Scientist: What surface does this minibinder cover on its target, an integron gene cassette protein from Sphingomonadales?

Target: MDKVSPLAAPQLREELRSYLSELAADDPRAIWQQERQEGLSSGIDEVFHFFFDDHDFDKGDVGVVFFDPQEVAAVGAVKQALDAMLKVVGDKSDDDFVVHRLWVNVTTSARAAQEVLAA

Starting binder: MSEELLEEMLRIILERYEEYKELYKNKKPPRGGTYSEEEIEKRLAKFARIVIRLFEEIEEERR

Folding the sequences together gives this model.
């Protein structure tokens, strides 16, 4: 209750933490495949929708999703890593993104963001 | 689950559904296509699972 009360959209924060956990995994494809088998929409396309279509994740989200600007910056780094991957890989499959040598920038930034949100 | 928590949970999920329909009706996603209603519902199901888990934790803490 109290953890939920200070933010306007705590469910969005939990959704964000869920996506960060996927990106931080050694191989998110196992997670995505299992979720698709369960009838969910999951995969790299949903990651891009969440971070670039669904939400801005900017300073305006302090008090909504984020407690402070450091969290905004941490998620911003994840978005930058994803954007860089999109520019190099293009409109390709889960495999093309996850096996790419630059994917480590996504996982590294996601893990850093997890640590910032957990503090 | 109390009726008040259930109602709030459903409100959150249904508001998200309306948001998804509006967002994808007017956007050209960077990876092509538009969401089908079926894809929107599958995304909503993933979100709903997160919300249900959150509200179960809230109810547990009340006890």
């Amino acid at each position: 209750m109290d953890k939920v009360s200070p933010l306007a959209a705590p469910q969005l924060r939990e959704e964000l933490r869920s996506y960060l956990s996927e990106l931080a995994a050694d191989d998110p494809r196992a997670i995505w495949q299992q979720e698709r088998q369960e009838g969910l929409s999951s995969g790299i396309d949903e990651v891009f929708h969440f971070f670039f279509d669904d939400h801005d994740f900017d300073k305006g989200d302090v008090g909504v999703v984020f407690f402070d600007p450091q969290e905004v910056a941490a998620v911003g780094a994840v978005k930058q890593a994803l954007d860089a991957m999109l520019k190099v890989v293009g409109d390709k499959s889960d495999d093309d993104f996850v096996v790419h040598r630059l994917w480590v920038n996504v996982t590294t930034s996601a893990r850093a963001a997890q640590e910032v949100l957990a503090a | 689950m109390s009726e008040e928590l259930l109602e709030e949970m459903l409100r959150i999920i249904l508001e998200r559904y309306e948001e998804y329909k509006e967002l994808y009706k007017n956007k050209k996603p960077p990876r092509g296509g538009t969401y089908s209603e079926e894809e929107i519902e599958k995304r909503l199901a993933k979100f709903a699972r997160i919300v249900i888990r959150l509200f179960e934790e809230i109810e547990e803490e009340r006890r």

Colleague: A largely helical, acidic face. The 63-residue binder lays two helices across it, meeting target Q11, E15, E35 and D54, while its connecting loop reaches target D45, H49 and D91. Nothing here is measured; all structures and binding effects are a model's predictions.

Scientist: In the first round, would L54->G strengthen the binder's grip?

Colleague: No, it weakens the predicted grip. Binder L54, in the second helix, rests against target Q11 and E14. Glycine has no side chain to cover them, and a new contact between binder V51 and target Q11 apparently cannot compensate.

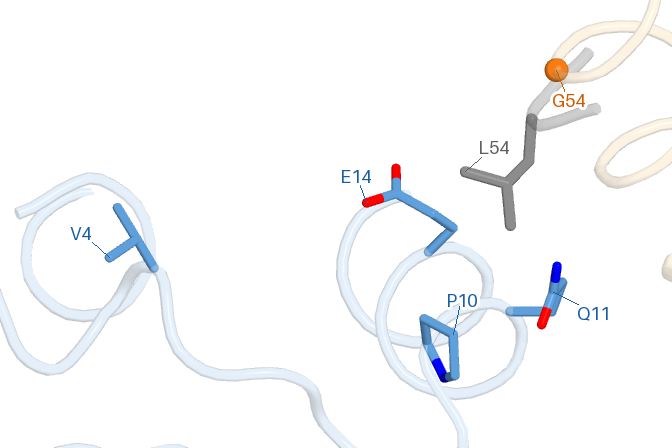
L54->G near target P10, Q11 and E14, with the old side chain gray, the new orange and target residues blue. These views use one predicted model apiece and draw its polar contacts as dashes; the discussion ignores those that don't recur across predictions.

Scientist: Should I expect T34->Y to boost binding?

Colleague: Yes, a boost is predicted, and this becomes the running best. Neither residue at this loop position holds steadily to the target, and binder K27 loses its hydrogen bond to the target D53 backbone, so the contacts don't explain the gain.

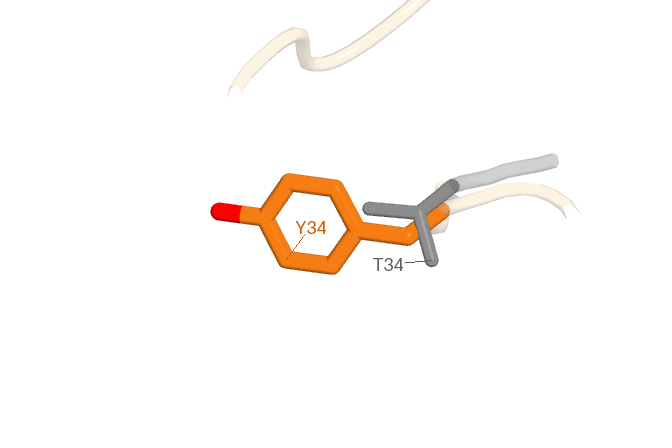
T34->Y, with no target residue close enough to draw.

Scientist: Does the R31->E variant enhance binding?

Colleague: No, it reduces predicted binding. From the binder's loop, R31 forms salt bridges with target D45 and D91 and a hydrogen bond to the target K92 backbone. Glutamate keeps no lasting contact, probably because those acids repel it.

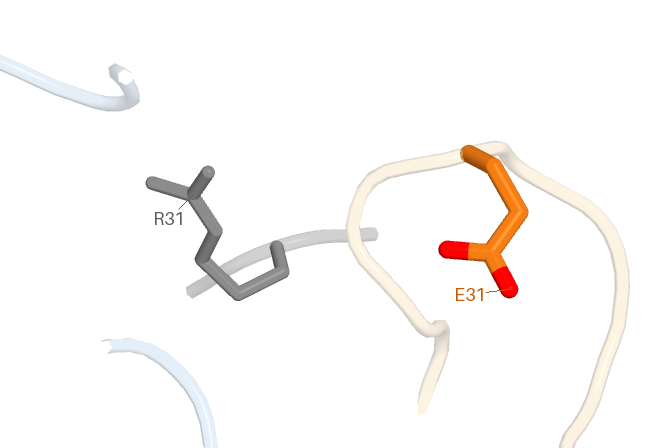
R31->E, with the old binder laid onto the new pose and no target residue close enough to draw.

Scientist: Would I12->N tighten the grip?

Colleague: No, modelled binding stays roughly where it was, so isoleucine remains. Both residues lean on target Q11 from the first helix. Additions elsewhere, including a salt bridge from binder R16 to target D54, bring no evident benefit.

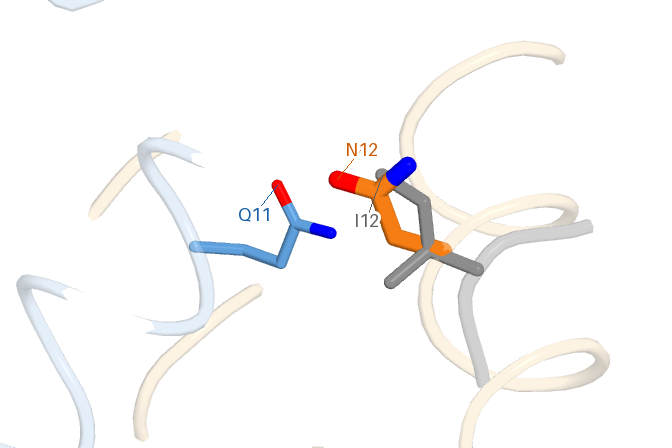
I12->N beside target Q11.

Scientist: Should I expect a boost from R43->N together with R49->H?

Colleague: No, expect a steep decline. In the second helix, binder R43 pairs with target D54, and binder R49 with target E38. The variant cannot be placed reliably on the target. Losing two positive charges against an acidic face is a plausible cause, but neither mutation can be blamed alone.

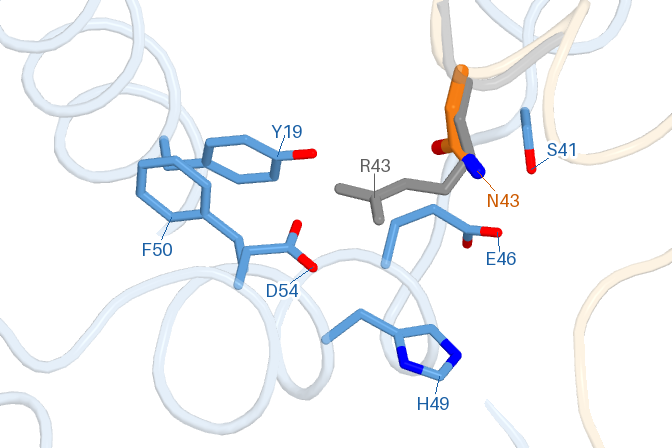
R43->N near target E46, H49 and D54.

Scientist: Does A45->P enhance binding?

Colleague: No, computed binding falls. Binder A45 only grazes target L40. Proline makes fuller contact there, but binder K46 loses its hydrogen bond to target S42. Proline lacks a backbone amide hydrogen and may distort the second helix.

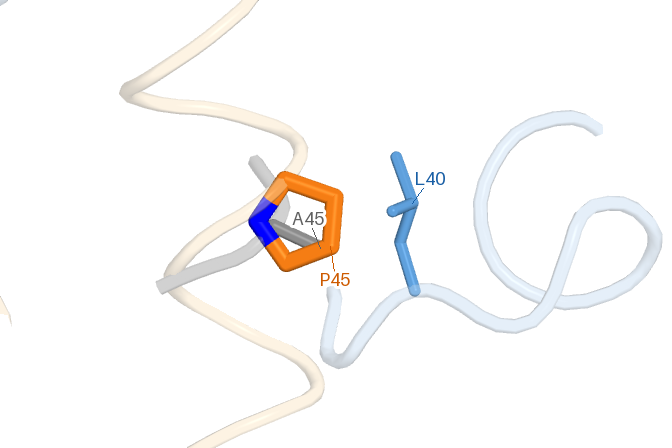
A45->P beside target L40.

Scientist: Would L54->Q strengthen the hold?

Colleague: No, the predicted hold weakens. In the running best, leucine touches target Q11, while glutamine reaches both Q11 and E14. Contact alone seems insufficient, so leucine's nonpolar bulk may be what counts.

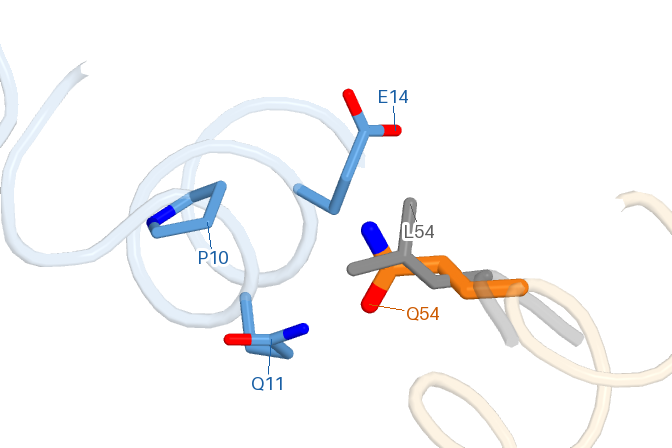
L54->Q near target P10, Q11 and E14.

Scientist: Should I expect R31->N to help?

Colleague: No, expect a decline. Asparagine hydrogen-bonds to target D45 and lies against target F48, but gives up arginine's two salt bridges and its bond to the target K92 backbone. Together with the glutamate result, this suggests the site needs length and positive charge.

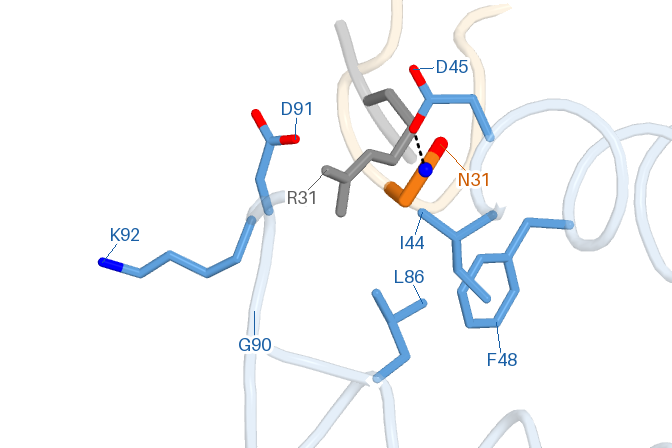
R31->N among target D45, F48, D91 and K92.

Scientist: Does combining P30->K and R43->K enhance binding?

Colleague: Yes, predicted binding improves, and both join the running best. Binder P30 only skims the target, whereas K30 lies along target F52 and L86, forms a salt bridge with target D83 and hydrogen-bonds through its backbone to target D53. Binder K43 preserves the bridge to target D54 but drops arginine's contact with target E46. The new loop contacts are a tempting explanation, though neither mutation is tried alone.

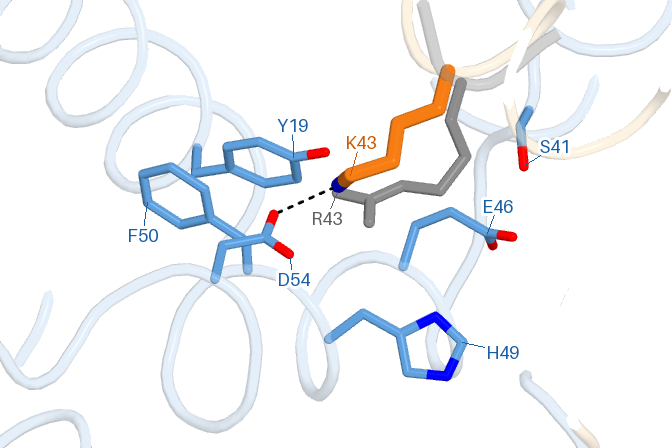
R43->K near target E46, H49 and D54.

Scientist: Would K42->V strengthen the grip?

Colleague: No, the predicted grip is far weaker, with no dependable bound arrangement. Binder K42, in the second helix, sits against target L40 and S41 and shares a backbone-to-backbone hydrogen bond with S41. Valine branches close to the backbone and suits helices poorly, so it may upset that fit.

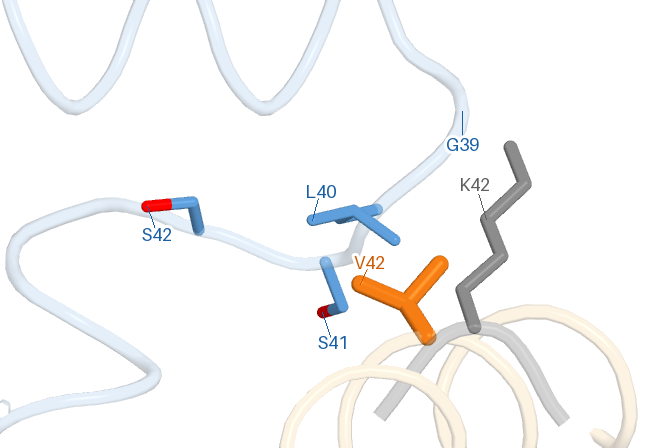
K42->V, laid onto the earlier pose, near target G39, L40, S41 and S42.

Scientist: Should I expect Y35->L to boost binding?

Colleague: Yes, a large boost is predicted, making this the running best. Tyrosine in the binder's loop both touches and hydrogen-bonds to target H49; leucine keeps just the packing. Binder Y24 gains contact with target D53, and binder R49 with target E35, while binder Y20 loses a hydrogen bond to target E15. Perhaps the smaller side chain lets the interface settle better.

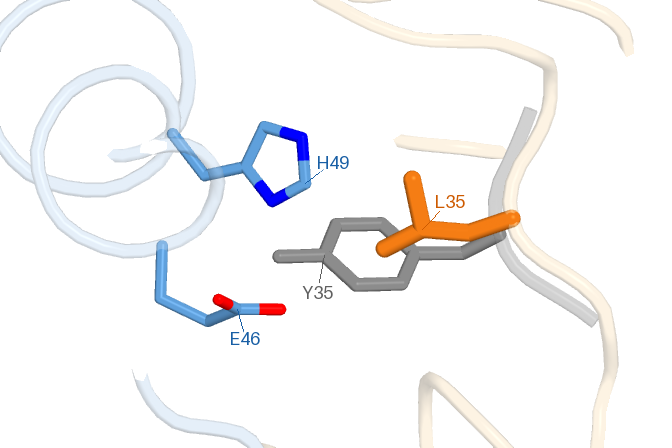
Y35->L near target E46 and H49.

Scientist: Does the P29->L variant enhance binding?

Colleague: No, it sharply reduces modelled binding. Leucine retains proline's contact with target H49 and adds target D53. However, binder R31 loses hydrogen bonds to target H49 and G90, and binder K46 loses its bond to target S42. Proline's rigid ring probably holds the loop in a useful shape.

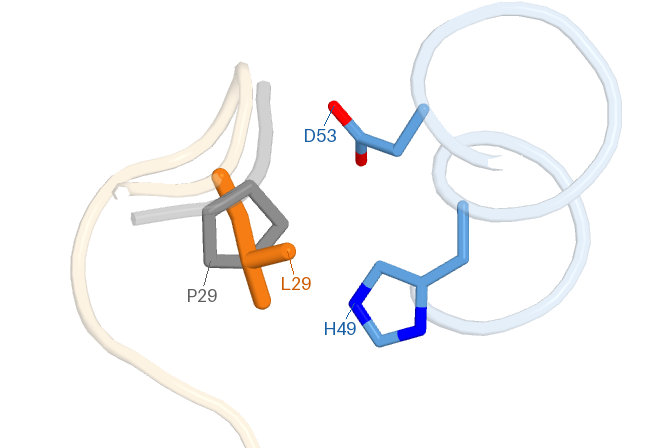
P29->L beside target H49 and D53.

Scientist: Would F47->Y tighten the hold?

Colleague: No, the predicted hold weakens greatly, and the binder's placement becomes uncertain. Binder F47, in the second helix, nestles against target Q11, L12 and E15. Tyrosine adds only a hydroxyl, which may be too bulky or too polar for that spot.

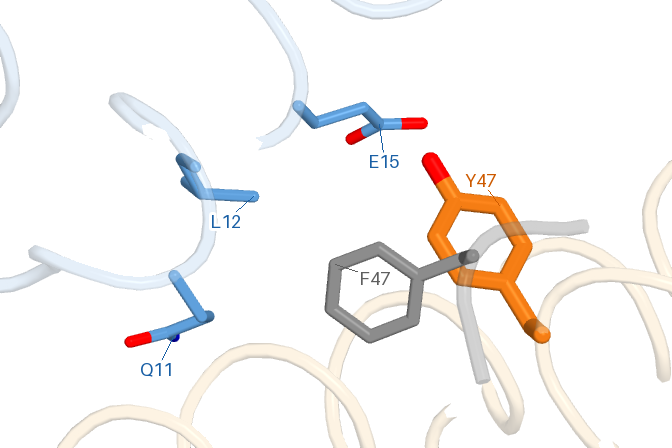
F47->Y, laid onto the earlier pose, near target Q11, L12 and E15.

Scientist: Should I expect a boost from L35->Y together with F47->Y?

Colleague: No, expect a large decline. Binder Y47 keeps phenylalanine's neighbours and hydrogen-bonds to target Q11, while binder Y35 still touches target H49 and bonds to target D53. Yet binder Y24, P29 and K46 each lose a contact. Both tyrosines also fare poorly in separate comparisons, so both probably contribute.

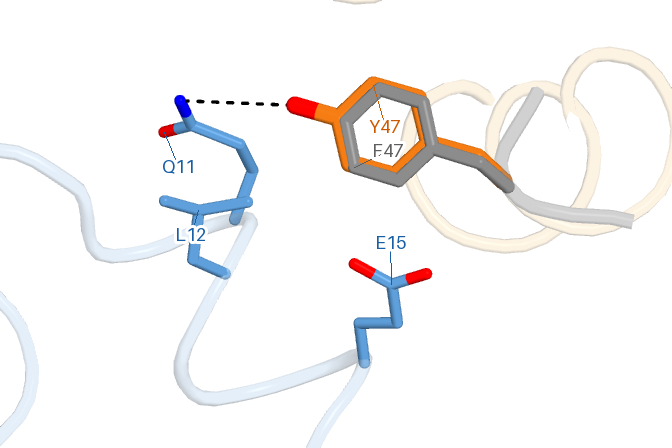
F47->Y among target Q11, L12 and E15.

Scientist: Does P29->L with K42->R enhance binding?

Colleague: No, it reduces predicted binding. Binder R42 keeps lysine's contacts, including the backbone bond, and adds target G39. Binder L29 again touches target H49 and D53, and binder R31 again loses two hydrogen bonds. The decline is milder than with P29->L alone, so arginine may partly compensate, though it is never tried by itself.

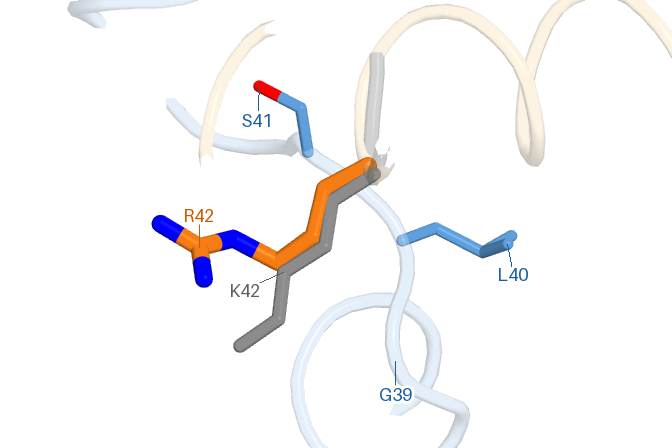
K42->R near target G39, L40 and S41.

Scientist: Would I12->L strengthen the grip?

Colleague: No, computed binding is about the same, and isoleucine stays. Leucine touches target Q11 as isoleucine and asparagine do, suggesting a tolerant position.

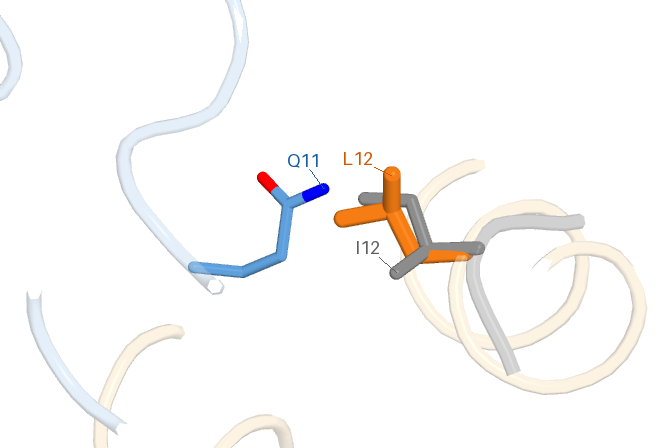
I12->L beside target Q11.

Scientist: Should I expect L54->W to boost binding?

Colleague: No, expect no real change, so leucine stays. Tryptophan keeps the contacts with target Q11 and E14 and adds target P10, while binder R49 loses its bridge to target E35. Given the glycine and glutamine rounds, a sizeable nonpolar side chain seems sufficient here.

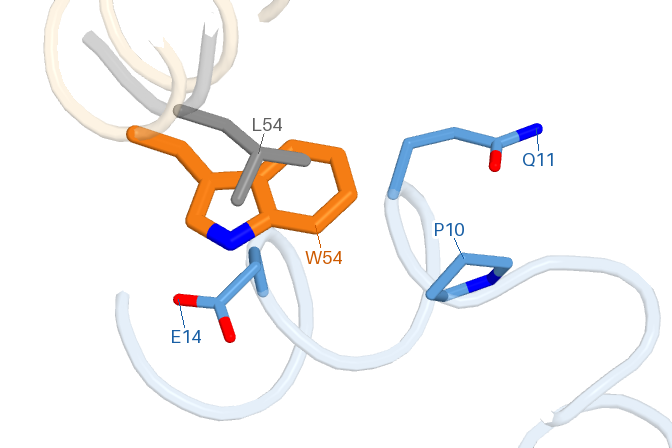
L54->W near target P10, Q11 and E14.

Scientist: Which design is best overall?

Colleague: The one carrying P30->K, T34->Y, Y35->L and R43->K. It is predicted to bind far better than the start, with a confidently modelled interface.

Final binder: MSEELLEEMLRIILERYEEYKELYKNKKPKRGGYLSEEEIEKKLAKFARIVIRLFEEIEEERR

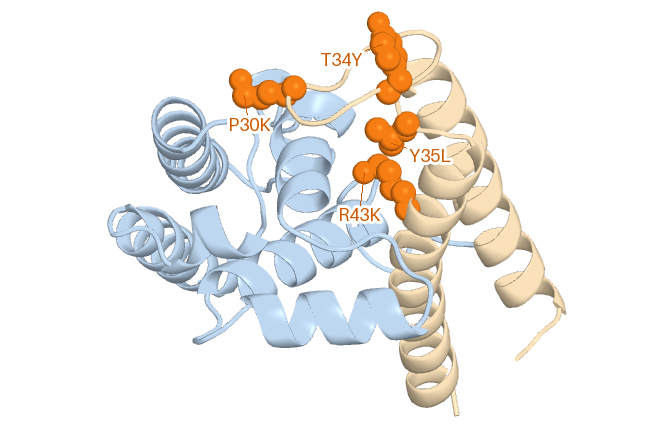
The final complex, with the target pale blue, the binder pale orange and side chains that differ from the start as orange spheres.

Scientist: So what does this target want from a binder?

Colleague: The predictions favor long, positive side chains facing its acids, most clearly binder R31 between target D45 and D91. Binder R16, K30, K43, K46 and R49 also form salt bridges, though their individual worth isn't isolated. For packing, the binder does best with leucine at 35, phenylalanine at 47 and leucine or tryptophan at 54. Proline at 29 seems to shape the loop, lysine at 42 suits the backbone bond to target S41, and tyrosine at 34 helps for unclear reasons.

The predictions disfavor an acidic or short neutral residue at binder position 31, removing the charges at 43 and 49 together, tyrosine at 35 or 47, and glycine or glutamine at 54. They also argue against leucine at 29, valine at 42 and proline at 45, which probably disturb the backbone that holds the contacting side chains in place.